The target here is an HTH LytTR-type domain-containing protein from Paenibacillus, and the binder is a 94-residue minibinder.

Target sequence: MEWNRTLAVTKDADGKSGLFSLSVDDILFFRIVSGRLIAHTSTDKYYLVGGEKINRFLSALNSSGCHFYRSDRGDIPDITKIRKFNKDWARAYFTDCPDAKSKFIYISRHRFNEFVELTMKHNAYIRELENQPQ

Starting binder: EEFSILDNAFFYLREVKENLEDEGKFDEKYAKEFLKLFKKLPKEDRKFILEQFPLEDLYEEFLKAIEKNPKNFSEEKKKAFNEFIEKVKKILKQ

No structure or binding result below was measured; all of it was computed by models.

In the modelled starting complex, the binder's first helix did most of the work. Its Arg14 sat among the target's Arg31, Gly74, Asp75 and Tyr106, while Glu15, Glu18, Asn19 and Asp22 ran along Val33, Ser34 and Lys45. The loop before that helix reached the target's Arg70, Arg73 and Arg111. The third helix covered Trp89 and Arg109. Each mutant below was compared with the best design so far, which I call the baseline.

### Mutant 1: position 18

The edit was glutamate 18 to phenylalanine, in the first helix. Glu18 had packed against the target's Val33. This edit was worth a look, because it was predicted to leave binding to the target about where it was. Phe18 packed on Arg31 as well as Val33, but the extra contact brought no clear predicted benefit. The baseline stayed as it was.

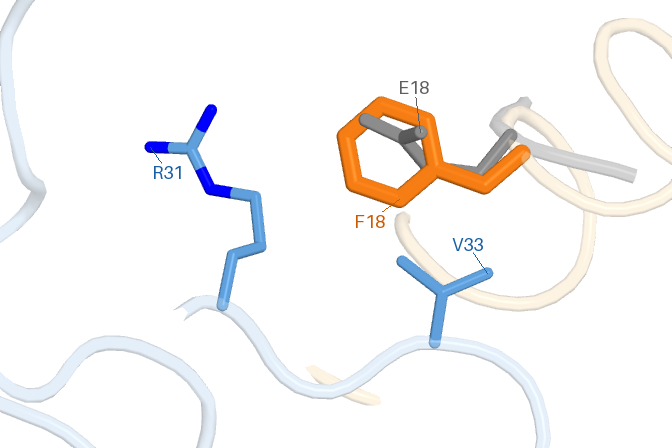
Close-up of glutamate 18 to phenylalanine with the target's Arg31 and Val33; the old side chain is gray, the new one orange and the target's residues blue. Dashes in these pictures mark polar contacts in a single prediction; the text follows the consensus of the predictions, so the two can differ.

### Mutant 2: position 11

The edit was phenylalanine 11 to tryptophan. Phe11, in the first helix, had packed on the target's Arg73 and Gly74. Within the binding region of the binder, this edit was predicted to disfavor binding to the target. Trp11 kept Arg73 but lost Gly74, and neighboring Tyr12 lost its contacts with Arg73. The larger ring probably fitted poorly here. The baseline was unchanged.

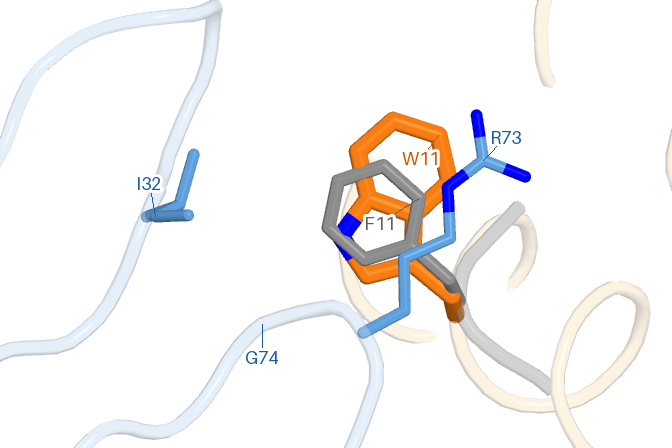
Close-up of phenylalanine 11 to tryptophan with the target's Ile32, Arg73 and Gly74.

### Mutant 3: position 3

The edit was phenylalanine 3 to tyrosine, in the loop before the first helix. Phe3 had packed on the target's Arg70 and Arg73. Following this edit, the complex with the target was predicted to be about equally stable. Tyr3 still packed on Arg73 and met Arg70 through a hydrogen bond instead. One kind of contact seems to have replaced another, and the edit was not kept.

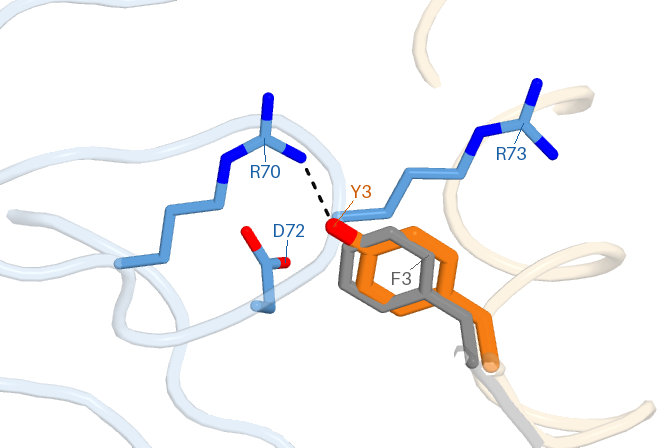
Close-up of phenylalanine 3 to tyrosine with the target's Arg70, Asp72 and Arg73.

### Mutant 4: positions 48 and 52

Two edits came together in the third helix: phenylalanine 48 to isoleucine and glutamine 52 to serine. Phe48 had packed on the target's Arg109. Gln52 had packed on Trp89, with hydrogen bonds to that residue's backbone and to Arg91. Bearing both substitutions, the binder was predicted to bind the target far less strongly. Ile48 kept Arg109, but Ser52 had only a marginal contact with Tyr106. Serine is probably too short to replace glutamine's contacts, though the pair can't be separated. The baseline stood.

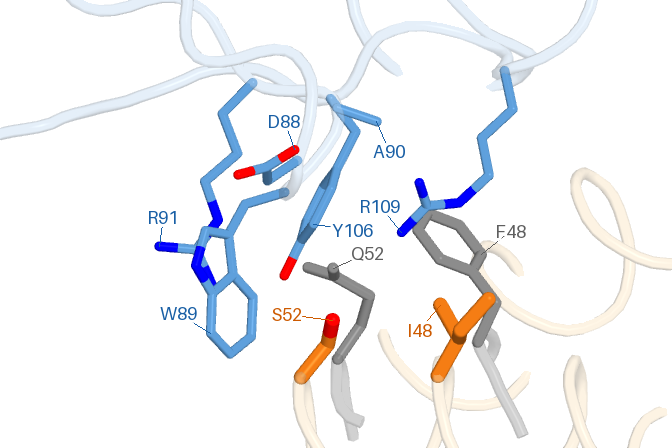
Close-up of glutamine 52 to serine and phenylalanine 48 to isoleucine with the target's Asp88, Trp89, Ala90, Arg91, Tyr106 and Arg109.

### Mutant 5: positions 12 and 48

The edits were tyrosine 12 to valine and, again, phenylalanine 48 to isoleucine. Tyr12 had packed on and hydrogen-bonded to the target's Arg73; Phe48 had packed on Arg109. Predicted affinity for the target following these edits, with the baseline as reference, decreased. Val12 and Ile48 each kept only a faint contact with their old partner, and the binder's Asp45 lost its salt bridge with Arg109. Both edits removed an aromatic ring beside an arginine, a plausible shared cause. Neither was carried forward.

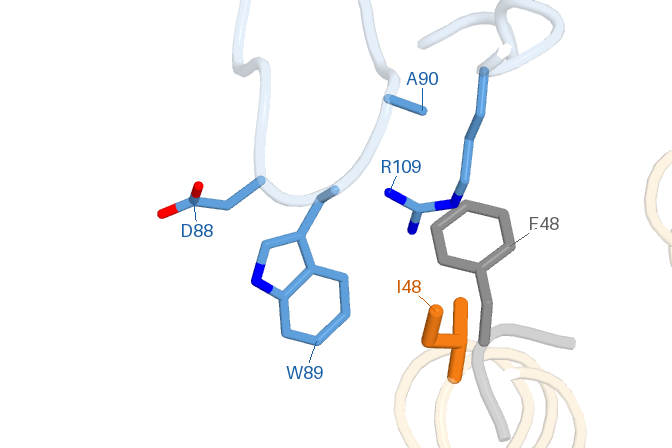
Close-up of phenylalanine 48 to isoleucine with the target's Asp88, Trp89, Ala90 and Arg109.

### Mutant 6: positions 7 and 51

The edits were aspartate 7 to phenylalanine and glutamate 51 to threonine. Asp7, at the start of the first helix, had hydrogen-bonded to the target's Ser108, while Glu51 had only grazed Trp89. The pair was worth a look, because it was predicted to impair binding to the target severely. The model couldn't place this complex reliably, so there were no new contacts to read. Losing the acid at position 7 may have mattered more, given how little Glu51 touched. The baseline held.

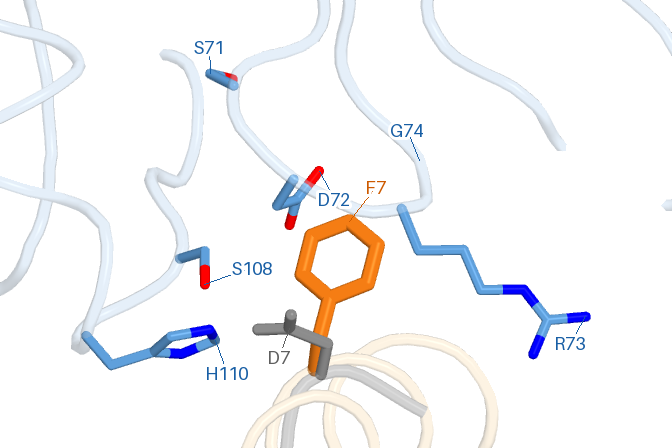
Close-up of aspartate 7 to phenylalanine, laid onto the earlier design's pose, with the target's Ser71, Asp72, Arg73, Gly74, Ser108 and His110.

### Mutant 7: positions 14 and 22

The edits were arginine 14 to lysine and aspartate 22 to isoleucine, both in the first helix. Arg14 had a salt bridge with the target's Asp75, backbone hydrogen bonds to Ile32 and Gly74, and packing on Arg31, Gly74 and Tyr106. Asp22 had a salt bridge with Lys45. Within the binding region of the binder, the two edits together were predicted to have a roughly neutral influence on binding to the target. Lys14 paired with Asp72 and Asp75, and Ile22 packed on Lys45 and Tyr47. Keeping the positive charge at 14 probably helped. Neither edit was kept.

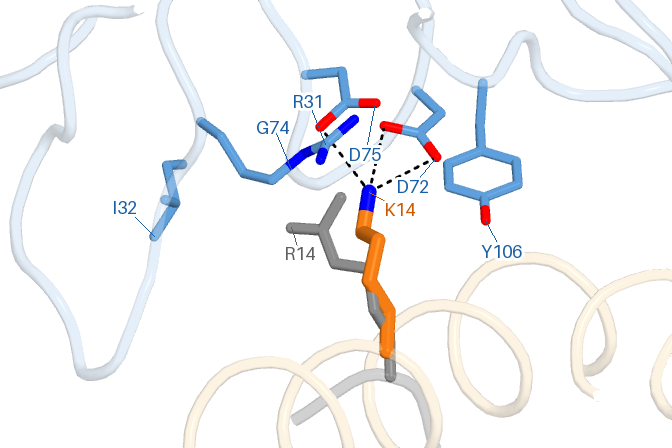
Close-up of arginine 14 to lysine with the target's Arg31, Ile32, Asp72, Gly74, Asp75 and Tyr106.

### Mutant 8: positions 7 and 8

The edits were aspartate 7 to glutamine and asparagine 8 to lysine. Asp7 had hydrogen-bonded to the target's Ser108, and Asn8 to Arg73. Following these edits, the complex with the target was predicted to be far less stable. No trustworthy placement came out, so the new contacts are unknown. Lysine 8 would put a positive charge near Arg73, and position 7 had again lost its acid; either could have contributed. The baseline was retained.

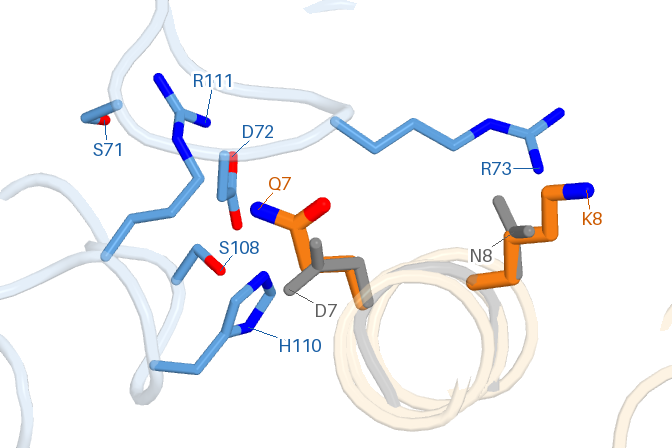
Close-up of aspartate 7 to glutamine and asparagine 8 to lysine, laid onto the earlier design's pose, with the target's Ser71, Asp72, Arg73, Ser108, His110 and Arg111.

### Mutant 9: position 48

The edit was phenylalanine 48 to tryptophan. Phe48 had packed on the target's Arg109. Bearing this substitution, the binder was predicted to bind the target with roughly unchanged strength. Trp48 packed on Ala90 and Arg109, but the binder's Gln52 lost its hydrogen bonds to the Trp89 backbone and to Arg91. The gain and the losses may have offset each other. The edit was left out.

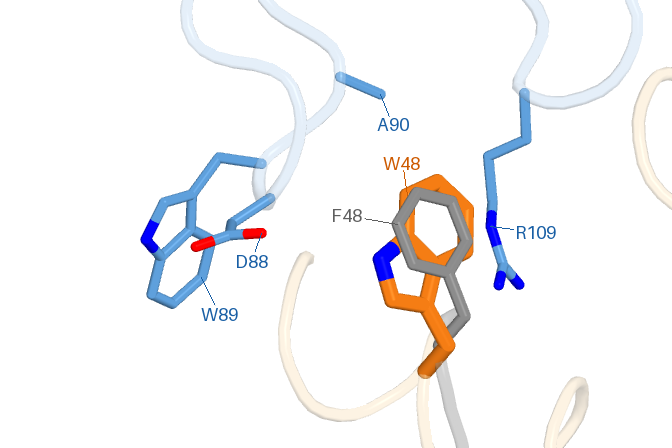
Close-up of phenylalanine 48 to tryptophan with the target's Asp88, Trp89, Ala90 and Arg109.

### Mutant 10: positions 3 and 11

The edits were phenylalanine 3 to tryptophan and phenylalanine 11 to glycine. Phe3 had packed on the target's Arg70 and Arg73, and Phe11 on Arg73 and Gly74. Predicted affinity for the target following these edits, with the baseline as reference, was about maintained. Trp3 reached Arg70, Asp72, Arg73 and Arg111, while Gly11 made no lasting contact. The broader ring at 3 may have made up for the side chain missing at 11. Neither edit moved into the baseline.

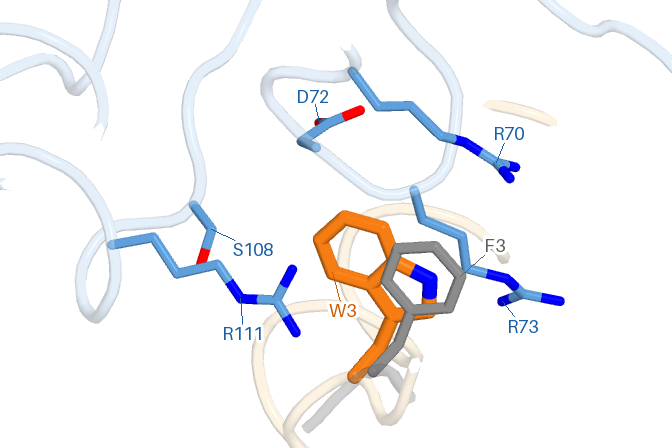
Close-up of phenylalanine 3 to tryptophan with the target's Arg70, Asp72, Arg73, Ser108 and Arg111.

### Mutant 11: positions 4 and 7

The edits were serine 4 to tyrosine and aspartate 7 to tryptophan. Ser4 had only brushed the target's His110, while Asp7 had hydrogen-bonded to Ser108. The pair was worth a look, because it was predicted to impair binding to the target severely. Once more the modelled pose was too uncertain to give contacts. The lost acid at 7 is a reasonable suspect, but the bulk added at 4 can't be excluded. The baseline remained.

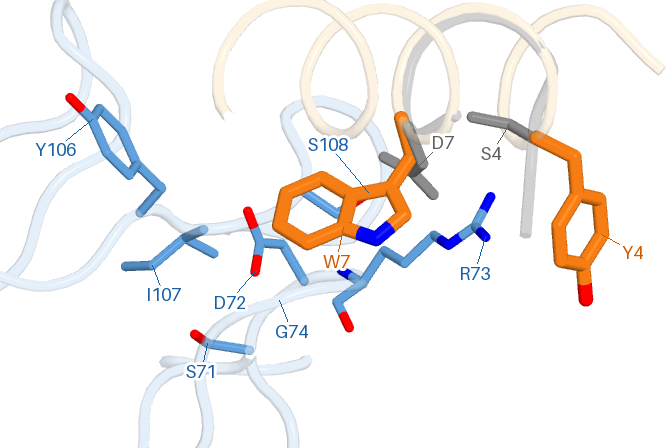
Close-up of aspartate 7 to tryptophan and serine 4 to tyrosine, laid onto the earlier design's pose, with the target's Ser71, Asp72, Arg73, Gly74, Tyr106, Ile107 and Ser108.

### Mutant 12: positions 22 and 23

The edits were aspartate 22 to isoleucine and glutamate 23 to phenylalanine, near the end of the first helix. Asp22 had a salt bridge with the target's Lys45; Glu23 had no lasting contact. Within the binding region of the binder, the two edits together were predicted to favor binding to the target. Ile22 packed on Val33 and Tyr47, and Phe23 on Ala13 and Arg36. The added nonpolar contact probably outweighed the lost salt bridge, though the pair wasn't split. Both edits were carried forward as the new baseline.

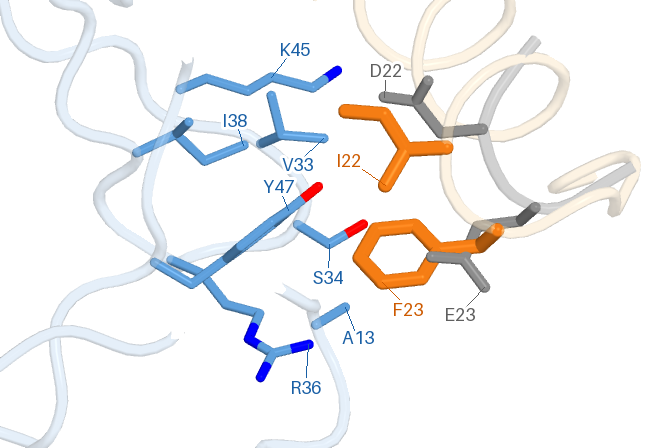
Close-up of aspartate 22 to isoleucine and glutamate 23 to phenylalanine with the target's Ala13, Val33, Ser34, Arg36, Ile38, Lys45 and Tyr47.

### Mutant 13: positions 15 and 44

The edits were glutamate 15 to threonine and glutamate 44 to arginine. Glu15 had packed on the target's Val33 and hydrogen-bonded to the Ser34 backbone. Glu44, in the third helix, had no lasting contact. Following these edits, the complex with the target was predicted to be about equally stable. Thr15 only skimmed Ser34, and Arg44 touched nothing steadily. The binder's Arg14 gained contacts with Ile32 and Tyr106, which may have compensated. The baseline kept both glutamates.

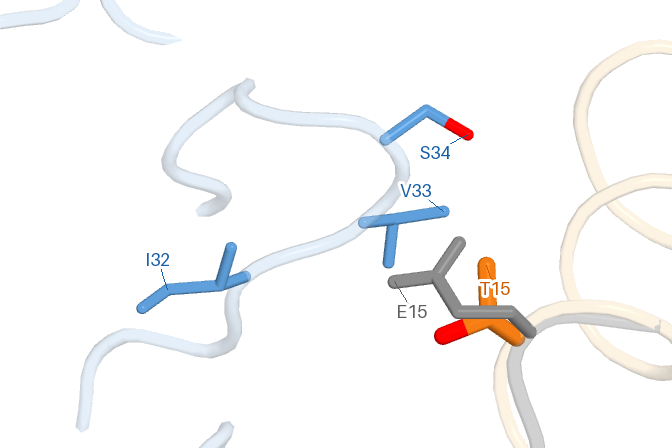
Close-up of glutamate 15 to threonine with the target's Ile32, Val33 and Ser34.

### Mutant 14: positions 19 and 48

The edits were asparagine 19 to proline and phenylalanine 48 to leucine. Asn19 had hydrogen-bonded to the target's Ser34; Phe48 had packed on Trp89 and Arg109. Bearing both substitutions, the binder was predicted to bind the target far less strongly. Pro19 packed on Val33 without the hydrogen bond, and Leu48 kept only Arg109. Proline tends to disrupt helices, so it may have disturbed the first one, but leucine 48 could share the blame. The baseline stood.

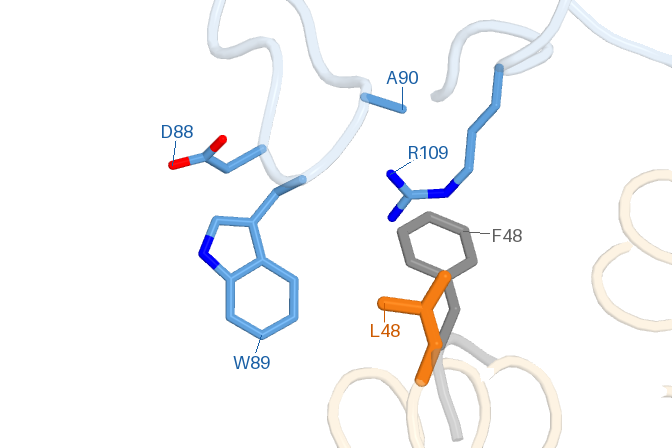
Close-up of phenylalanine 48 to leucine with the target's Asp88, Trp89, Ala90 and Arg109.

### Mutant 15: positions 14 and 44

The edits were arginine 14 to glutamate and glutamate 44 to aspartate. Arg14 had a salt bridge with the target's Asp75, a hydrogen bond to the Gly74 backbone, and packing on Arg31 and Gly74. Glu44 had no lasting contact. Predicted affinity for the target following these edits, with the baseline as reference, decreased sharply. The model gave no dependable pose. Reversing the charge at 14 would set an acid near Asp75, the likelier problem. Neither edit was adopted.

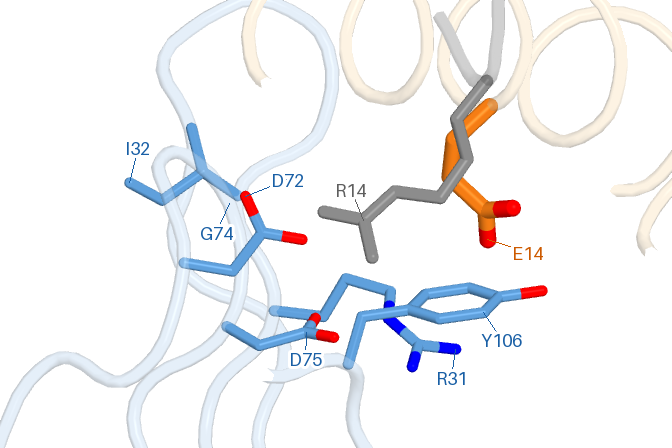
Close-up of arginine 14 to glutamate with the target's Arg31, Ile32, Asp72, Gly74, Asp75 and Tyr106.

### Mutant 16: position 3

The edit was phenylalanine 3 to tryptophan, this time alone. In this baseline Phe3 packed on the target's Asp72 and Arg73. The edit was worth a look, because it was predicted to improve binding to the target. Trp3 packed on Arg70, Asp72, Arg73 and Arg111, and the binder's Arg14 also packed on Tyr106. The larger aromatic surface probably suits this arginine-rich patch. Tryptophan 3 joined isoleucine 22 and phenylalanine 23 in the new baseline.

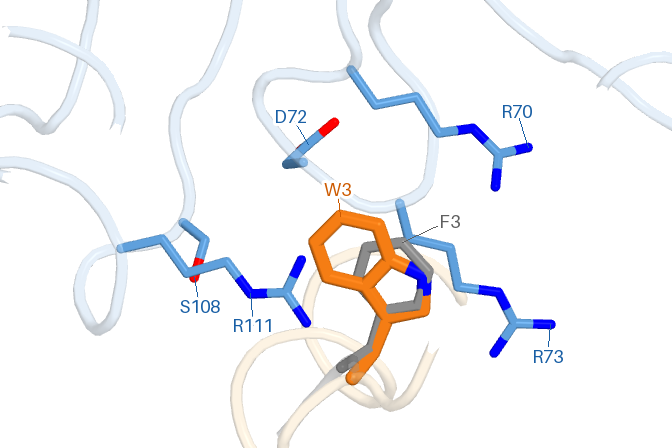
Close-up of phenylalanine 3 to tryptophan with the target's Arg70, Asp72, Arg73, Ser108 and Arg111.

### Mutant 17: positions 3 and 11

The edits were tryptophan 3 back to phenylalanine and phenylalanine 11 to tyrosine. Trp3 had packed on the target's Arg70, Asp72, Arg73 and Arg111, and Phe11 on Arg73 and Gly74. Within the binding region of the binder, the two edits together were predicted to disfavor binding to the target. Phe3 kept only Asp72 and Arg73, while Tyr11 held the same contacts as before. The smaller ring at 3 is the likelier cause. The baseline kept Trp3 and Phe11.

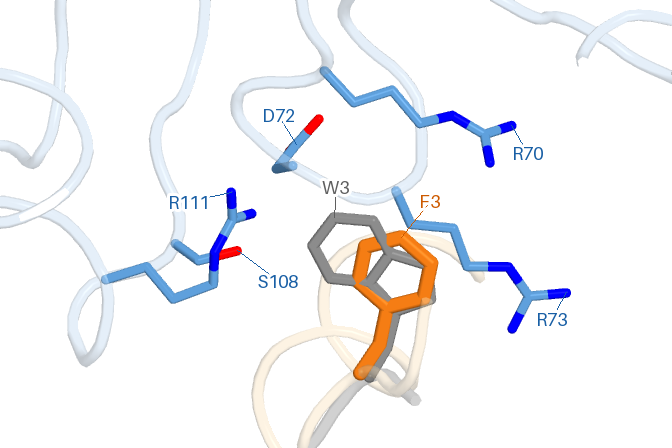
Close-up of tryptophan 3 to phenylalanine with the target's Arg70, Asp72, Arg73, Ser108 and Arg111.

### Mutant 18: positions 6 and 22

The edits were leucine 6 to glutamine and isoleucine 22 to glutamate. Leu6 had packed on the target's Arg109, and Ile22 on Val33 and Tyr47. Following these edits, the complex with the target was predicted to be about equally stable. Gln6 had little left of its Arg109 contact, while Glu22 formed a salt bridge with Lys45 and a hydrogen bond to Tyr47. The regained charge pairing may have balanced the lost packing. The baseline didn't change.

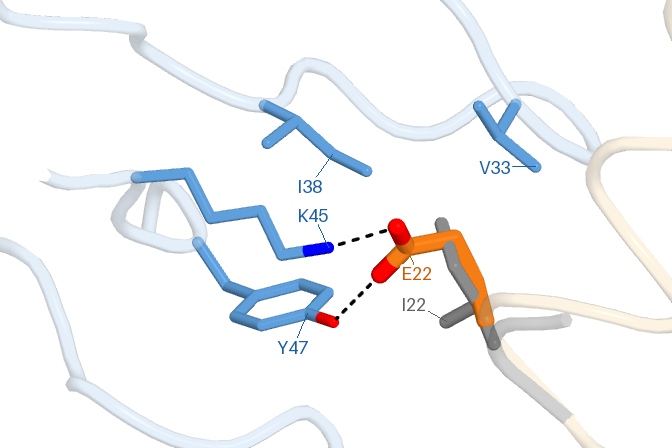
Close-up of isoleucine 22 to glutamate, made alongside leucine 6 to glutamine, with the target's Val33, Ile38, Lys45 and Tyr47.

### Mutant 19: positions 22 and 51

The edits were isoleucine 22 to glutamate and glutamate 51 to arginine. Ile22 had packed on the target's Val33 and Tyr47; Glu51 had scarcely met Trp89. Bearing both substitutions, the binder was predicted to bind the target with roughly unchanged strength. Glu22 again paired with Lys45 and Tyr47, and Arg51 formed a salt bridge with Asp88 and packed on Trp89. The contacts don't explain why these additions brought no predicted gain. Neither edit was taken up.

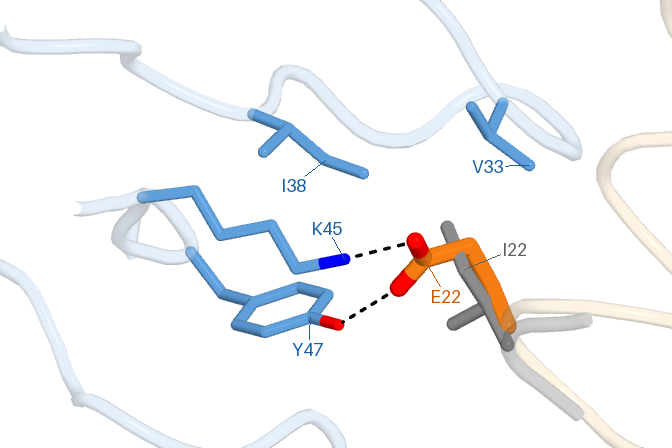
Close-up of isoleucine 22 to glutamate, made alongside glutamate 51 to arginine, with the target's Val33, Ile38, Lys45 and Tyr47.

### The final design

The best design overall was the baseline set by mutant 16, which carried tryptophan 3, isoleucine 22 and phenylalanine 23. It was predicted to bind far more strongly than the starting design.

Final binder: EEWSILDNAFFYLREVKENLEIFGKFDEKYAKEFLKLFKKLPKEDRKFILEQFPLEDLYEEFLKAIEKNPKNFSEEKKKAFNEFIEKVKKILKQ

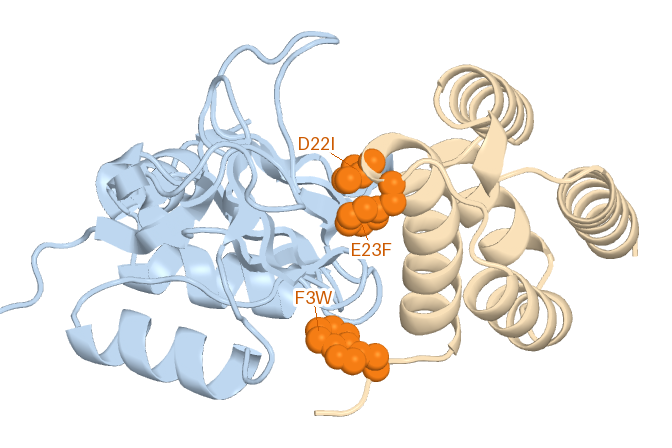
The whole final complex, with the target in pale blue, the binder in pale orange, and the side chains that differ from the start as orange spheres.

### What this target wants from a binder

The predictions favored a broad aromatic at binder position 3, over the target's Arg70, Asp72, Arg73 and Arg111. Tryptophan was the clearest case, since it helped when tried alone. Phenylalanine looked best at 11: tryptophan there was predicted to be worse, and glycine and tyrosine were never tested alone.

Position 14 seems to need a positive charge near the target's Asp72 and Asp75. Lysine was tolerated in a double mutant, while glutamate came with a large predicted loss. At position 7 the predictions favored keeping aspartate near Ser108, as all three replacements did very badly, though each had a partner edit.

Position 22 accepted either a nonpolar side chain against Val33 and Tyr47 or an acid facing Lys45. Phenylalanine 23 came with a predicted gain, but only alongside isoleucine 22. On the third helix, an aromatic at 48 and glutamine at 52 looked like the safer choices around Trp89 and Arg109. The smaller replacements there all came with losses, always in pairs.

The things to avoid, then, are an acid at 14, losing the acid at 7, and probably proline within the first helix.